# Substitutions in a nanobody designed against a bacterial GIY-YIG protein

The starting design was a 112-residue nanobody modelled against a bacterial GIY-YIG domain-containing protein. All structures and binding effects here come from computation, and none was measured.

Target: MGTRQYWTYILVSGSGNAMYIGVTNDLERRIWEHRNGQGSEFARKYRATRLVYAEEYDNPNDAIAREKQLKGWRRERKNELVRTINPEFRDLMPSE

Starting nanobody: EVQLVESGGGLVQAGGSLRLSCVASGITKPSFNLAWYRQPPGNERDWVATILLSNALEADSVKGRFTVSRDNAKNTLYLQMNSLEPEDTATYYCWDVHRGIWGQGTLVTVSS

Predicted structure:
Amino acid sequence: MGTRQYWTYILVSGSGNAMYIGVTNDLERRIWEHRNGQGSEFARKYRATRLVYAEEYDNPNDAIAREKQLKGWRRERKNELVRTINPEFRDLMPSE
Amino acid sequence: EVQLVESGGGLVQAGGSLRLSCVASGITKPSFNLAWYRQPPGNERDWVATILLSNALEADSVKGRFTVSRDNAKNTLYLQMNSLEPEDTATYYCWDVHRGIWGQGTLVTVSS
């Protein structure tokens, strides 16, 4: 049996004001979808397309549980999480 | 229990090189995000480098001199430190962001 990878990830808008949290089994395709207006309605509306954080999992239930946890956090706590490993909020999957 | 163990520290002259390892042991499901921090004597811990997805991210103060890499088969994060300067003297720590766990640290001393 092949082992699949799952990702819980965080996108921000260009200004950083909008933040989107999602789960996927194909992060590159999902980011492409977000950047091409084929992601979630929220991410599309606020142009949340810069990938600033991700966690990888072997089990989709763990990734989904983490997504729910993060969505319940206040924005500053989510910012603190990102800063622990990406203090400059760099794009982890630059388009070029 | 997940455990982080750093190794590879020591005394080295300025201009020299060291390679640090951080081994994550125990069953790590879900997978982990690991980062290198360092604590200079008398100072706070500062972020040094991390690998996130396929991206190596390094603090500006070490960019070009330090290289972070990961071996997923061994659950090991590496920090290759070149062109060491006395300012790099610190205890270097591995940190698991998901679990909030620090390793014990490994001391690096760079003499002039």

Residues are numbered sequentially along each chain, without an antibody numbering scheme. The nanobody's CDR1 loop lay along a target strand, where Ser31 and Asn33 hydrogen-bonded to the stretch from Tyr53 to Glu56. CDR2 covered a hydrophobic patch that included target Leu27, Ile85 and Leu92, while CDR3 and framework Tyr37 met the helix carrying target Thr84. Every substitution below was made in the nanobody, on the running best.

1. Leucine in place of Pro30 and lysine in place of Asn33 gave a predicted loss. In CDR1, Pro30 had rested against target Tyr57, and Asn33 had hydrogen-bonded to target Tyr53 and the Ala54 backbone. The variant could not be placed reliably. A long, charged lysine may fit poorly there, but its effect was not isolated.

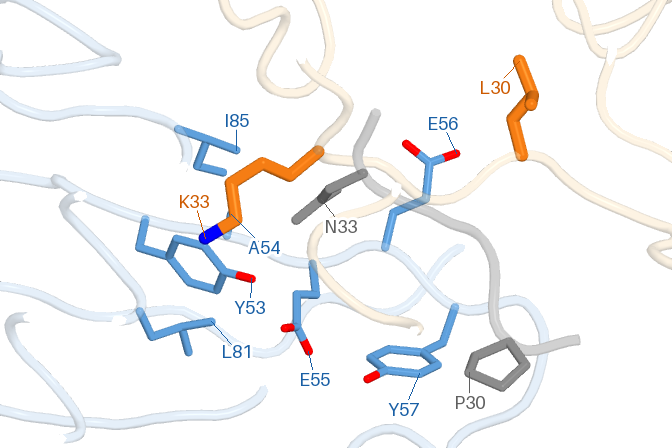
Lysine at 33 and leucine at 30, overlaid on the earlier pose near target Tyr53, Ala54 and Tyr57, with old side chains gray, new ones orange and target residues blue. The close-ups each come from a single predicted structure, whose polar contacts are dashed; only those that persist from model to model count as bonds in the text.

2. Lysine in place of Pro30, arginine in place of Leu57 and methionine in place of Glu58 brought a large predicted loss. No dependable pose emerged. In CDR2, Leu57 had touched target Asn86 and Leu92, and Glu58 had grazed target Arg90. Adding positive charge and removing negative charge near that arginine may have been unfavorable.

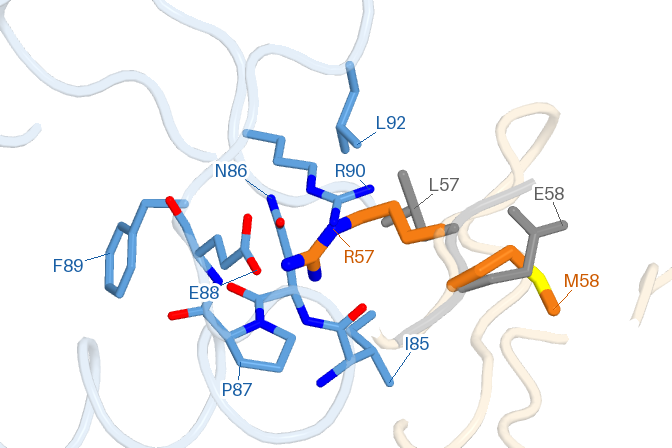
Arginine at 57 and methionine at 58, overlaid on the earlier pose near target Asn86, Arg90 and Leu92.

3. Phenylalanine in place of Leu52 left predicted binding about the same. The CDR2 leucine had touched target Ile85 and Leu92. The ring kept Leu92 and reached Trp7, Leu27 and Ala54, but the pose shifted and nanobody Asn33 lost its bond to target Tyr53. These changes may have cancelled, and the starting design remained the running best.

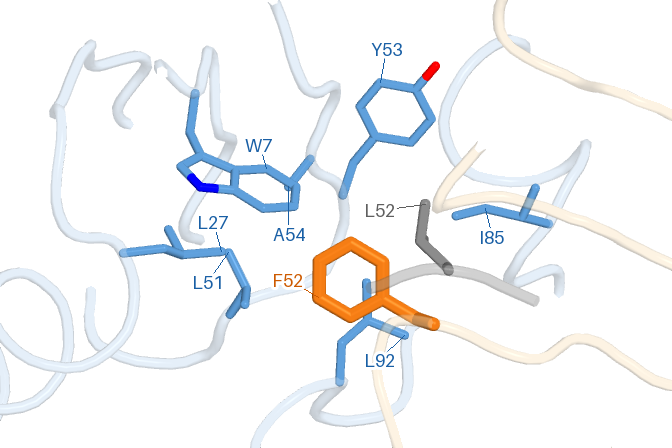
Phenylalanine at 52 with target Trp7, Leu27, Ala54, Ile85 and Leu92.

4. Threonine in place of Ser31 and valine in place of Asn55 produced a predicted gain and became the running best. Thr31 gave up serine's backbone-to-backbone bond with target Glu56 but touched both Glu56 and Tyr57. In CDR2, Val55 traded a hydrogen bond to target Leu92 for purely nonpolar contact, and nanobody His98 gained a bond to target Tyr57. Better packing could explain the result, through either substitution or both.

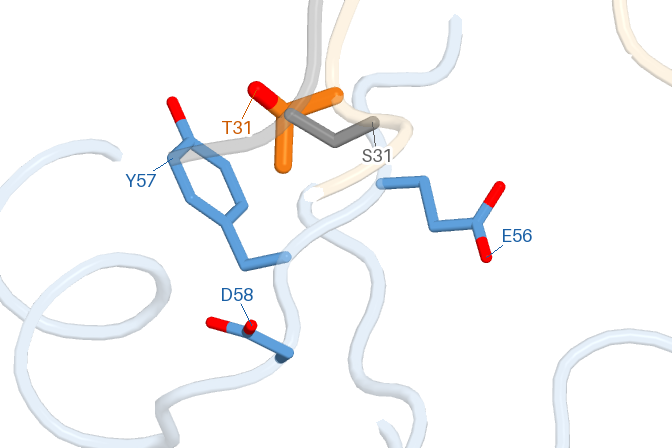
Threonine at 31 beside target Glu56, Tyr57 and Asp58.

5. A large predicted loss followed from leucine in place of Thr50. This CDR2 threonine had nestled against target Ile85 and hydrogen-bonded to its backbone. Leucine is bulkier and has no hydroxyl, and the complex could no longer be modelled with confidence. The site probably needs a small polar side chain.

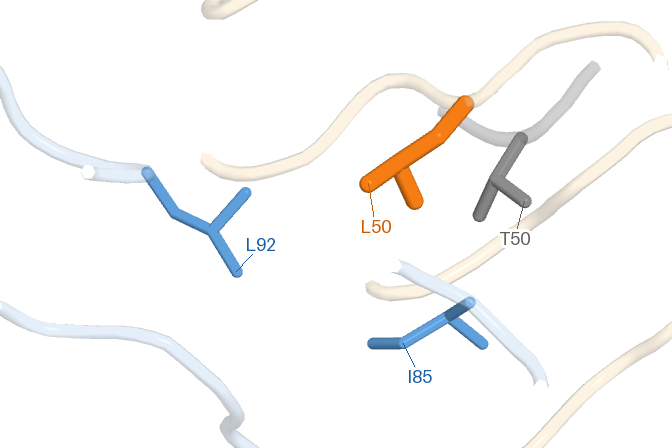
Leucine at 50 with target Ile85 and Leu92.

6. Tyrosine in place of Val55 led to a predicted loss. The ring kept valine's contact with target Leu92 and extended to Met93 and Pro94, but nanobody Leu53 came away from target Ala54. The extra bulk may have disturbed how CDR2 sat in the hydrophobic patch.

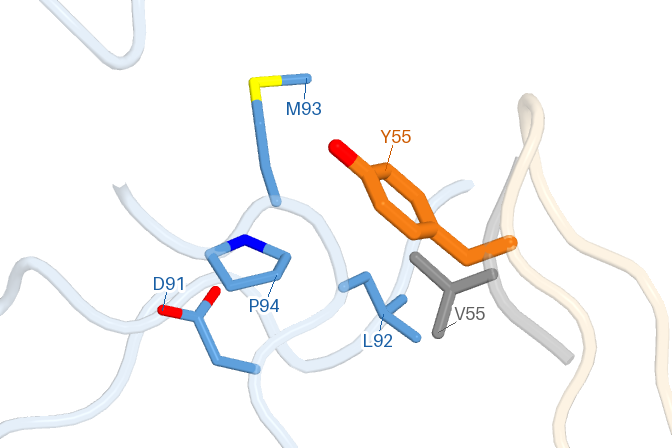
Tyrosine at 55 near target Leu92, Met93 and Pro94.

7. With alanine in place of Val97 there was a predicted gain, and the variant was carried forward. The CDR3 valine had touched target Tyr53, Leu81, Thr84 and Ile85, of which alanine kept only Ile85. Nanobody Trp95, however, now lay against target Thr84 and hydrogen-bonded to it. The smaller side chain perhaps let CDR3 settle against the helix.

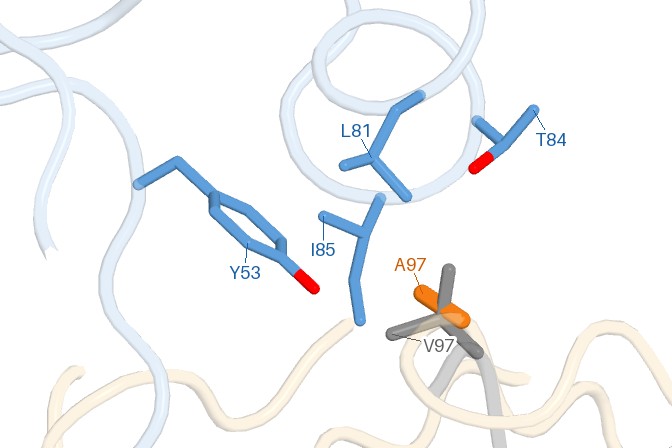
Alanine at 97 with target Tyr53, Leu81, Thr84 and Ile85.

8. Isoleucine in place of Leu52, lysine in place of Leu53 and tryptophan in place of Glu58 amounted to a predicted loss. Ile52 stayed against target Leu92. Lys53 formed a salt bridge with target Glu28 but abandoned leucine's contacts with Leu27, Ala54 and Leu92, and Trp58 lost a backbone hydrogen bond to target Arg90. An exposed salt bridge may be poor compensation for hydrophobic packing.

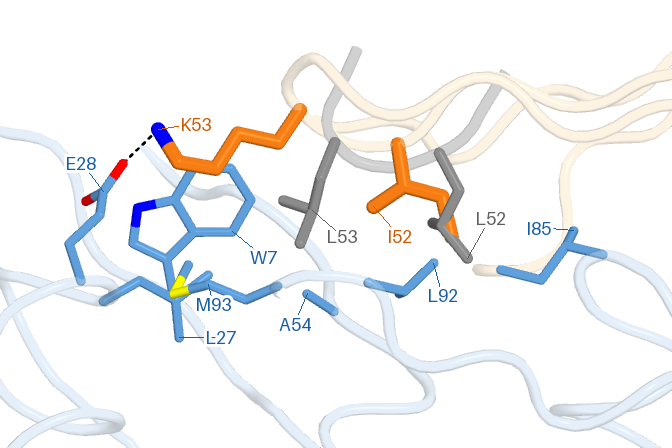
Lysine at 53 and isoleucine at 52 with target Leu27, Glu28, Ile85 and Leu92.

9. Phenylalanine in place of Leu53 made no clear predicted difference and was not kept. The ring retained target Leu27 and exchanged Ala54 and Leu92 for Trp7 and Met93. The patch seemed to accept either hydrophobic side chain.

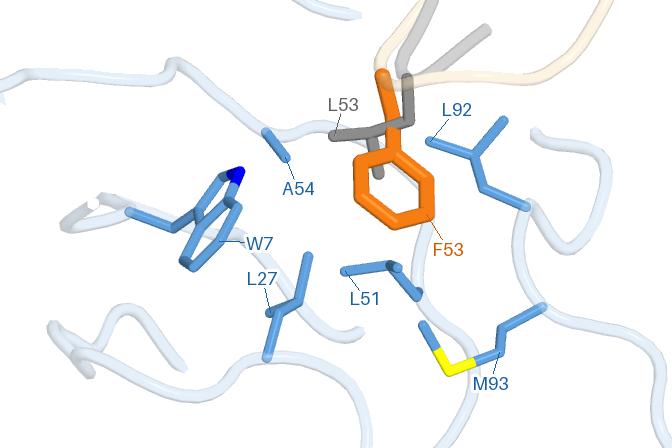
Phenylalanine at 53 with target Trp7, Leu27 and Met93.

10. Isoleucine in place of His98 yielded a predicted gain and a new running best. The CDR3 histidine had touched target Glu55 and hydrogen-bonded to Tyr57, whereas isoleucine kept only the Glu55 contact. The contacts do not explain the improvement.

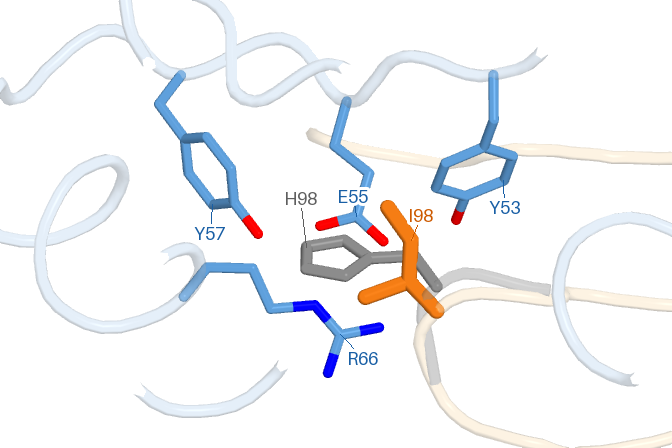
Isoleucine at 98 near target Glu55 and Tyr57.

11. Glutamine in place of Thr50 and asparagine in place of Leu53 caused a large predicted loss. No trustworthy pose remained. The pair lengthened the side chain at target Ile85 and put a polar amide where leucine had met target Leu27, Ala54 and Leu92. Either could have been damaging.

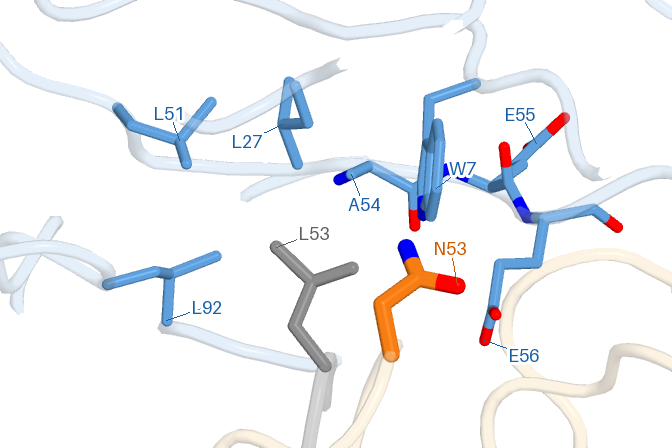
Asparagine at 53, overlaid on the earlier pose near target Leu27, Ala54 and Leu92.

12. Aspartate in place of Thr31, serine in place of Asn33 and isoleucine in place of Leu34 resulted in a predicted loss. Asp31 bonded to the target Tyr57 backbone but brought negative charge close to target Glu56. Ser33 kept the bond to target Ala54 and lost Tyr53 and Ile85, while Ile34 made no lasting contact. Charge repulsion is a plausible contributor.

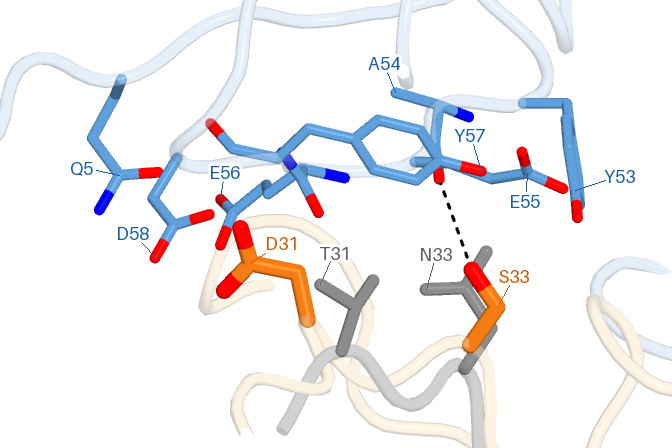
Serine at 33 and aspartate at 31 along target Tyr53, Ala54, Glu56 and Tyr57.

13. For valine in place of Asn33, phenylalanine in place of Val55 and glutamine in place of Leu57, the predicted loss was large. The pose shifted, and Val33 had no stable hold on the target. Phe55 left target Leu92 for Met93 and Pro94, and Gln57 left target Asn86 and Arg90 to bond to the Asp91 backbone. The ring at 55 echoed variant 6, though the blame could not be assigned.

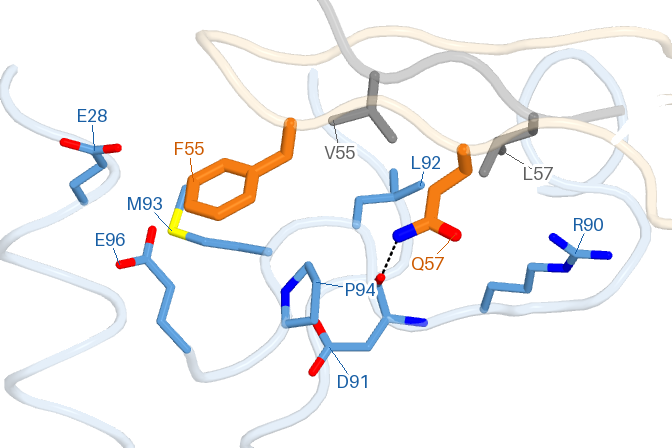
Glutamine at 57 and phenylalanine at 55 near target Asp91, Leu92, Met93 and Pro94.

14. Tryptophan in place of Asn33, phenylalanine in place of Leu34 and methionine in place of Thr50 also gave a large predicted loss. The original residues had all bordered target Ile85, and each replacement was larger. Crowding may be why no credible pose was found.

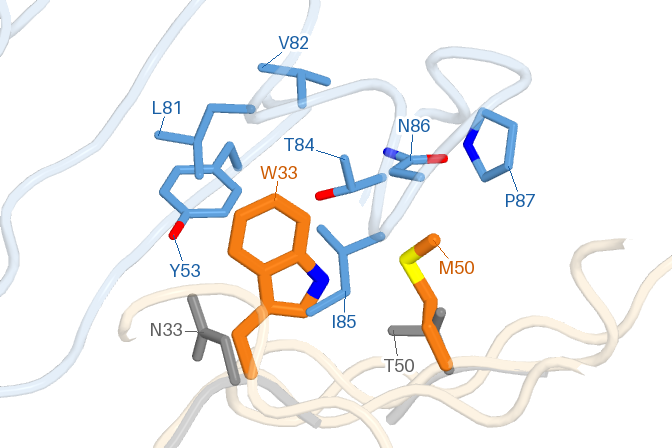
Tryptophan at 33 and methionine at 50, overlaid on the earlier pose around target Tyr53, Thr84 and Ile85.

15. Serine in place of Ala35, histidine in place of Leu52 and phenylalanine in place of Val55 incurred a large predicted loss. The variant's position on the target was uncertain. Ala35 had only brushed target Thr84 and Ile85, while Leu52 and Val55 had both covered target Leu92. Added polarity at 52 and bulk at 55 may have spoiled that packing.

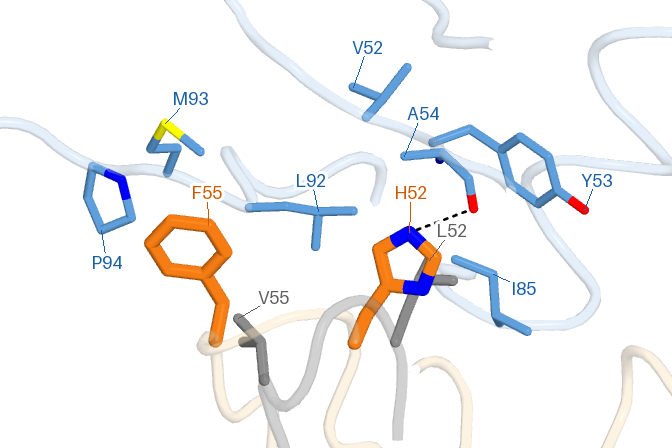
Histidine at 52 and phenylalanine at 55 with target Tyr53, Ile85 and Leu92.

16. A predicted loss came with glutamate in place of Leu52, phenylalanine in place of Leu53 and glycine in place of Glu58. Phe53 preserved leucine's contacts, but Glu52 set a charge against target Ile85 and Leu92, and Gly58 lost the bond to target Arg90. CDR1's bonds to target Tyr53 and Glu56 also disappeared. Since Phe53 alone had been neutral, the other substitutions were likelier causes.

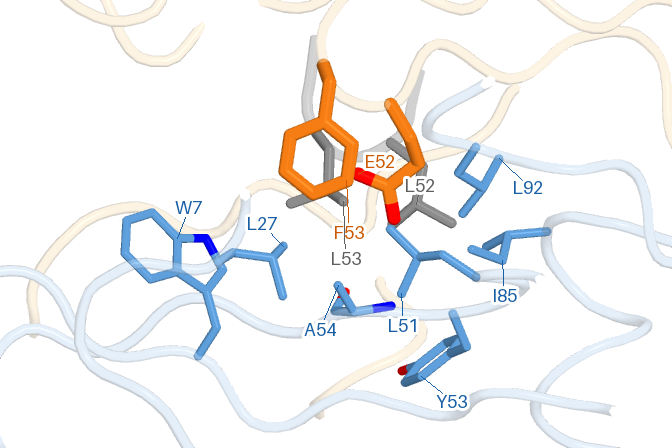
Phenylalanine at 53 and glutamate at 52 among target Leu27, Ala54, Ile85 and Leu92.

17. Lysine in place of Pro30, asparagine in place of Thr31 and glutamate in place of Gly100 delivered a predicted gain, making this the running best. Position 30 had no persistent contact before or after. Asn31 kept the bond to the target Glu56 backbone and added contact with Tyr57. In CDR3, Glu100 formed a salt bridge with target Arg77 where glycine had offered nothing. Both new interactions may have helped, but neither was tested alone.

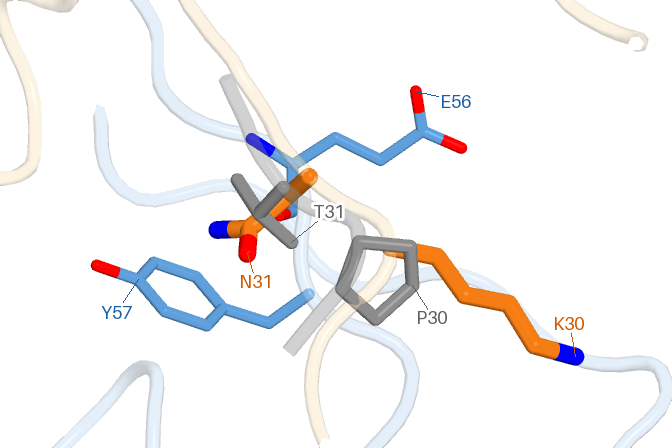
Asparagine at 31 and lysine at 30 near target Glu56 and Tyr57.

18. Predicted binding was essentially unchanged with isoleucine in place of Leu57, and leucine was retained. These similarly sized hydrophobic side chains both lay against target Asn86 and Arg90, suggesting that the exact branching mattered little.

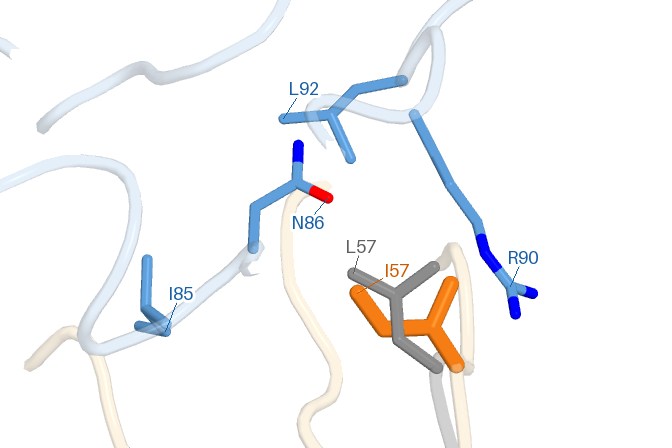
Isoleucine at 57 beside target Asn86 and Arg90.

19. Valine in place of Asn33 was about neutral in the prediction and was not adopted. It replaced hydrogen bonds to target Tyr53 and Ala54 with packing against Glu55 and Ile85. Those bonds therefore appeared dispensable, and valine alone was unlikely to explain variant 13.

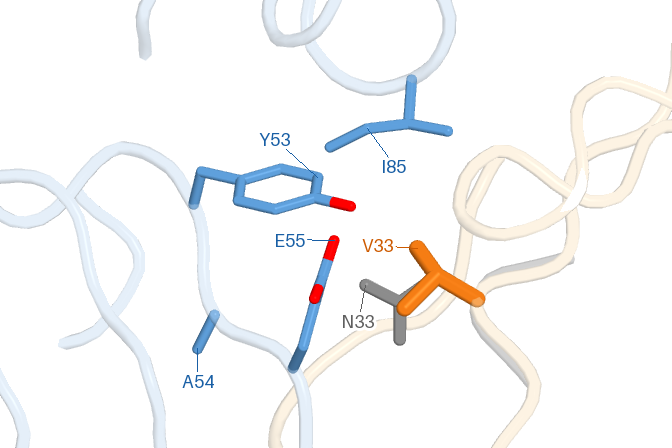
Valine at 33 with target Tyr53, Ala54, Glu55 and Ile85.

The best design overall was variant 17, which carried Lys30, Asn31, Val55, Ala97, Ile98 and Glu100. It showed a large predicted gain over the start, with a confidently modelled interface.

Final nanobody: EVQLVESGGGLVQAGGSLRLSCVASGITKKNFNLAWYRQPPGNERDWVATILLSVALEADSVKGRFTVSRDNAKNTLYLQMNSLEPEDTATYYCWDAIREIWGQGTLVTVSS

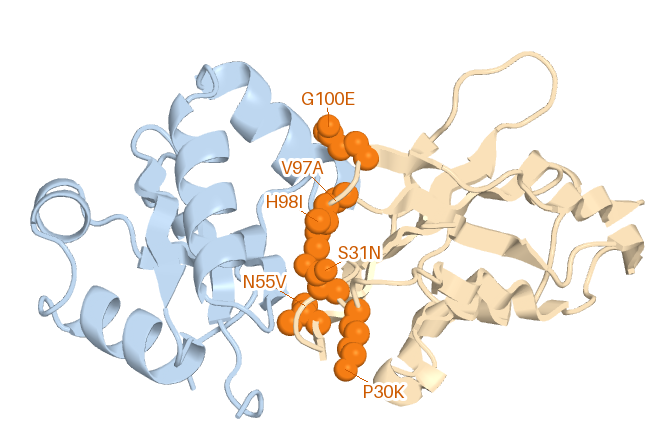
The final complex, with the target pale blue, the nanobody pale orange and side chains that differ from the start as orange spheres.

For this target, the predictions favored a close fit around its Thr84 and Ile85. On the nanobody, that meant small, polar Thr50, alanine at 97, and hydrogen bonds from Tyr37 and Trp95. The target's patch around Leu27 and Leu92 suited leucine or phenylalanine at 52 and 53, with compact valine at 55. Leucine or isoleucine served at 57.

Along the target strand, the predictions favored an uncharged polar residue at 31, asparagine or valine at 33, and isoleucine over histidine at 98. Glutamate at 100, facing target Arg77, belonged to a favorable combination. The changes to avoid were larger side chains at 50 and aromatic rings at 55. On weaker evidence from combined substitutions, the predictions also disfavored bulk at 33, polar or charged residues at 52, 53 and 57, replacing Glu58, and negative charge beside target Glu56.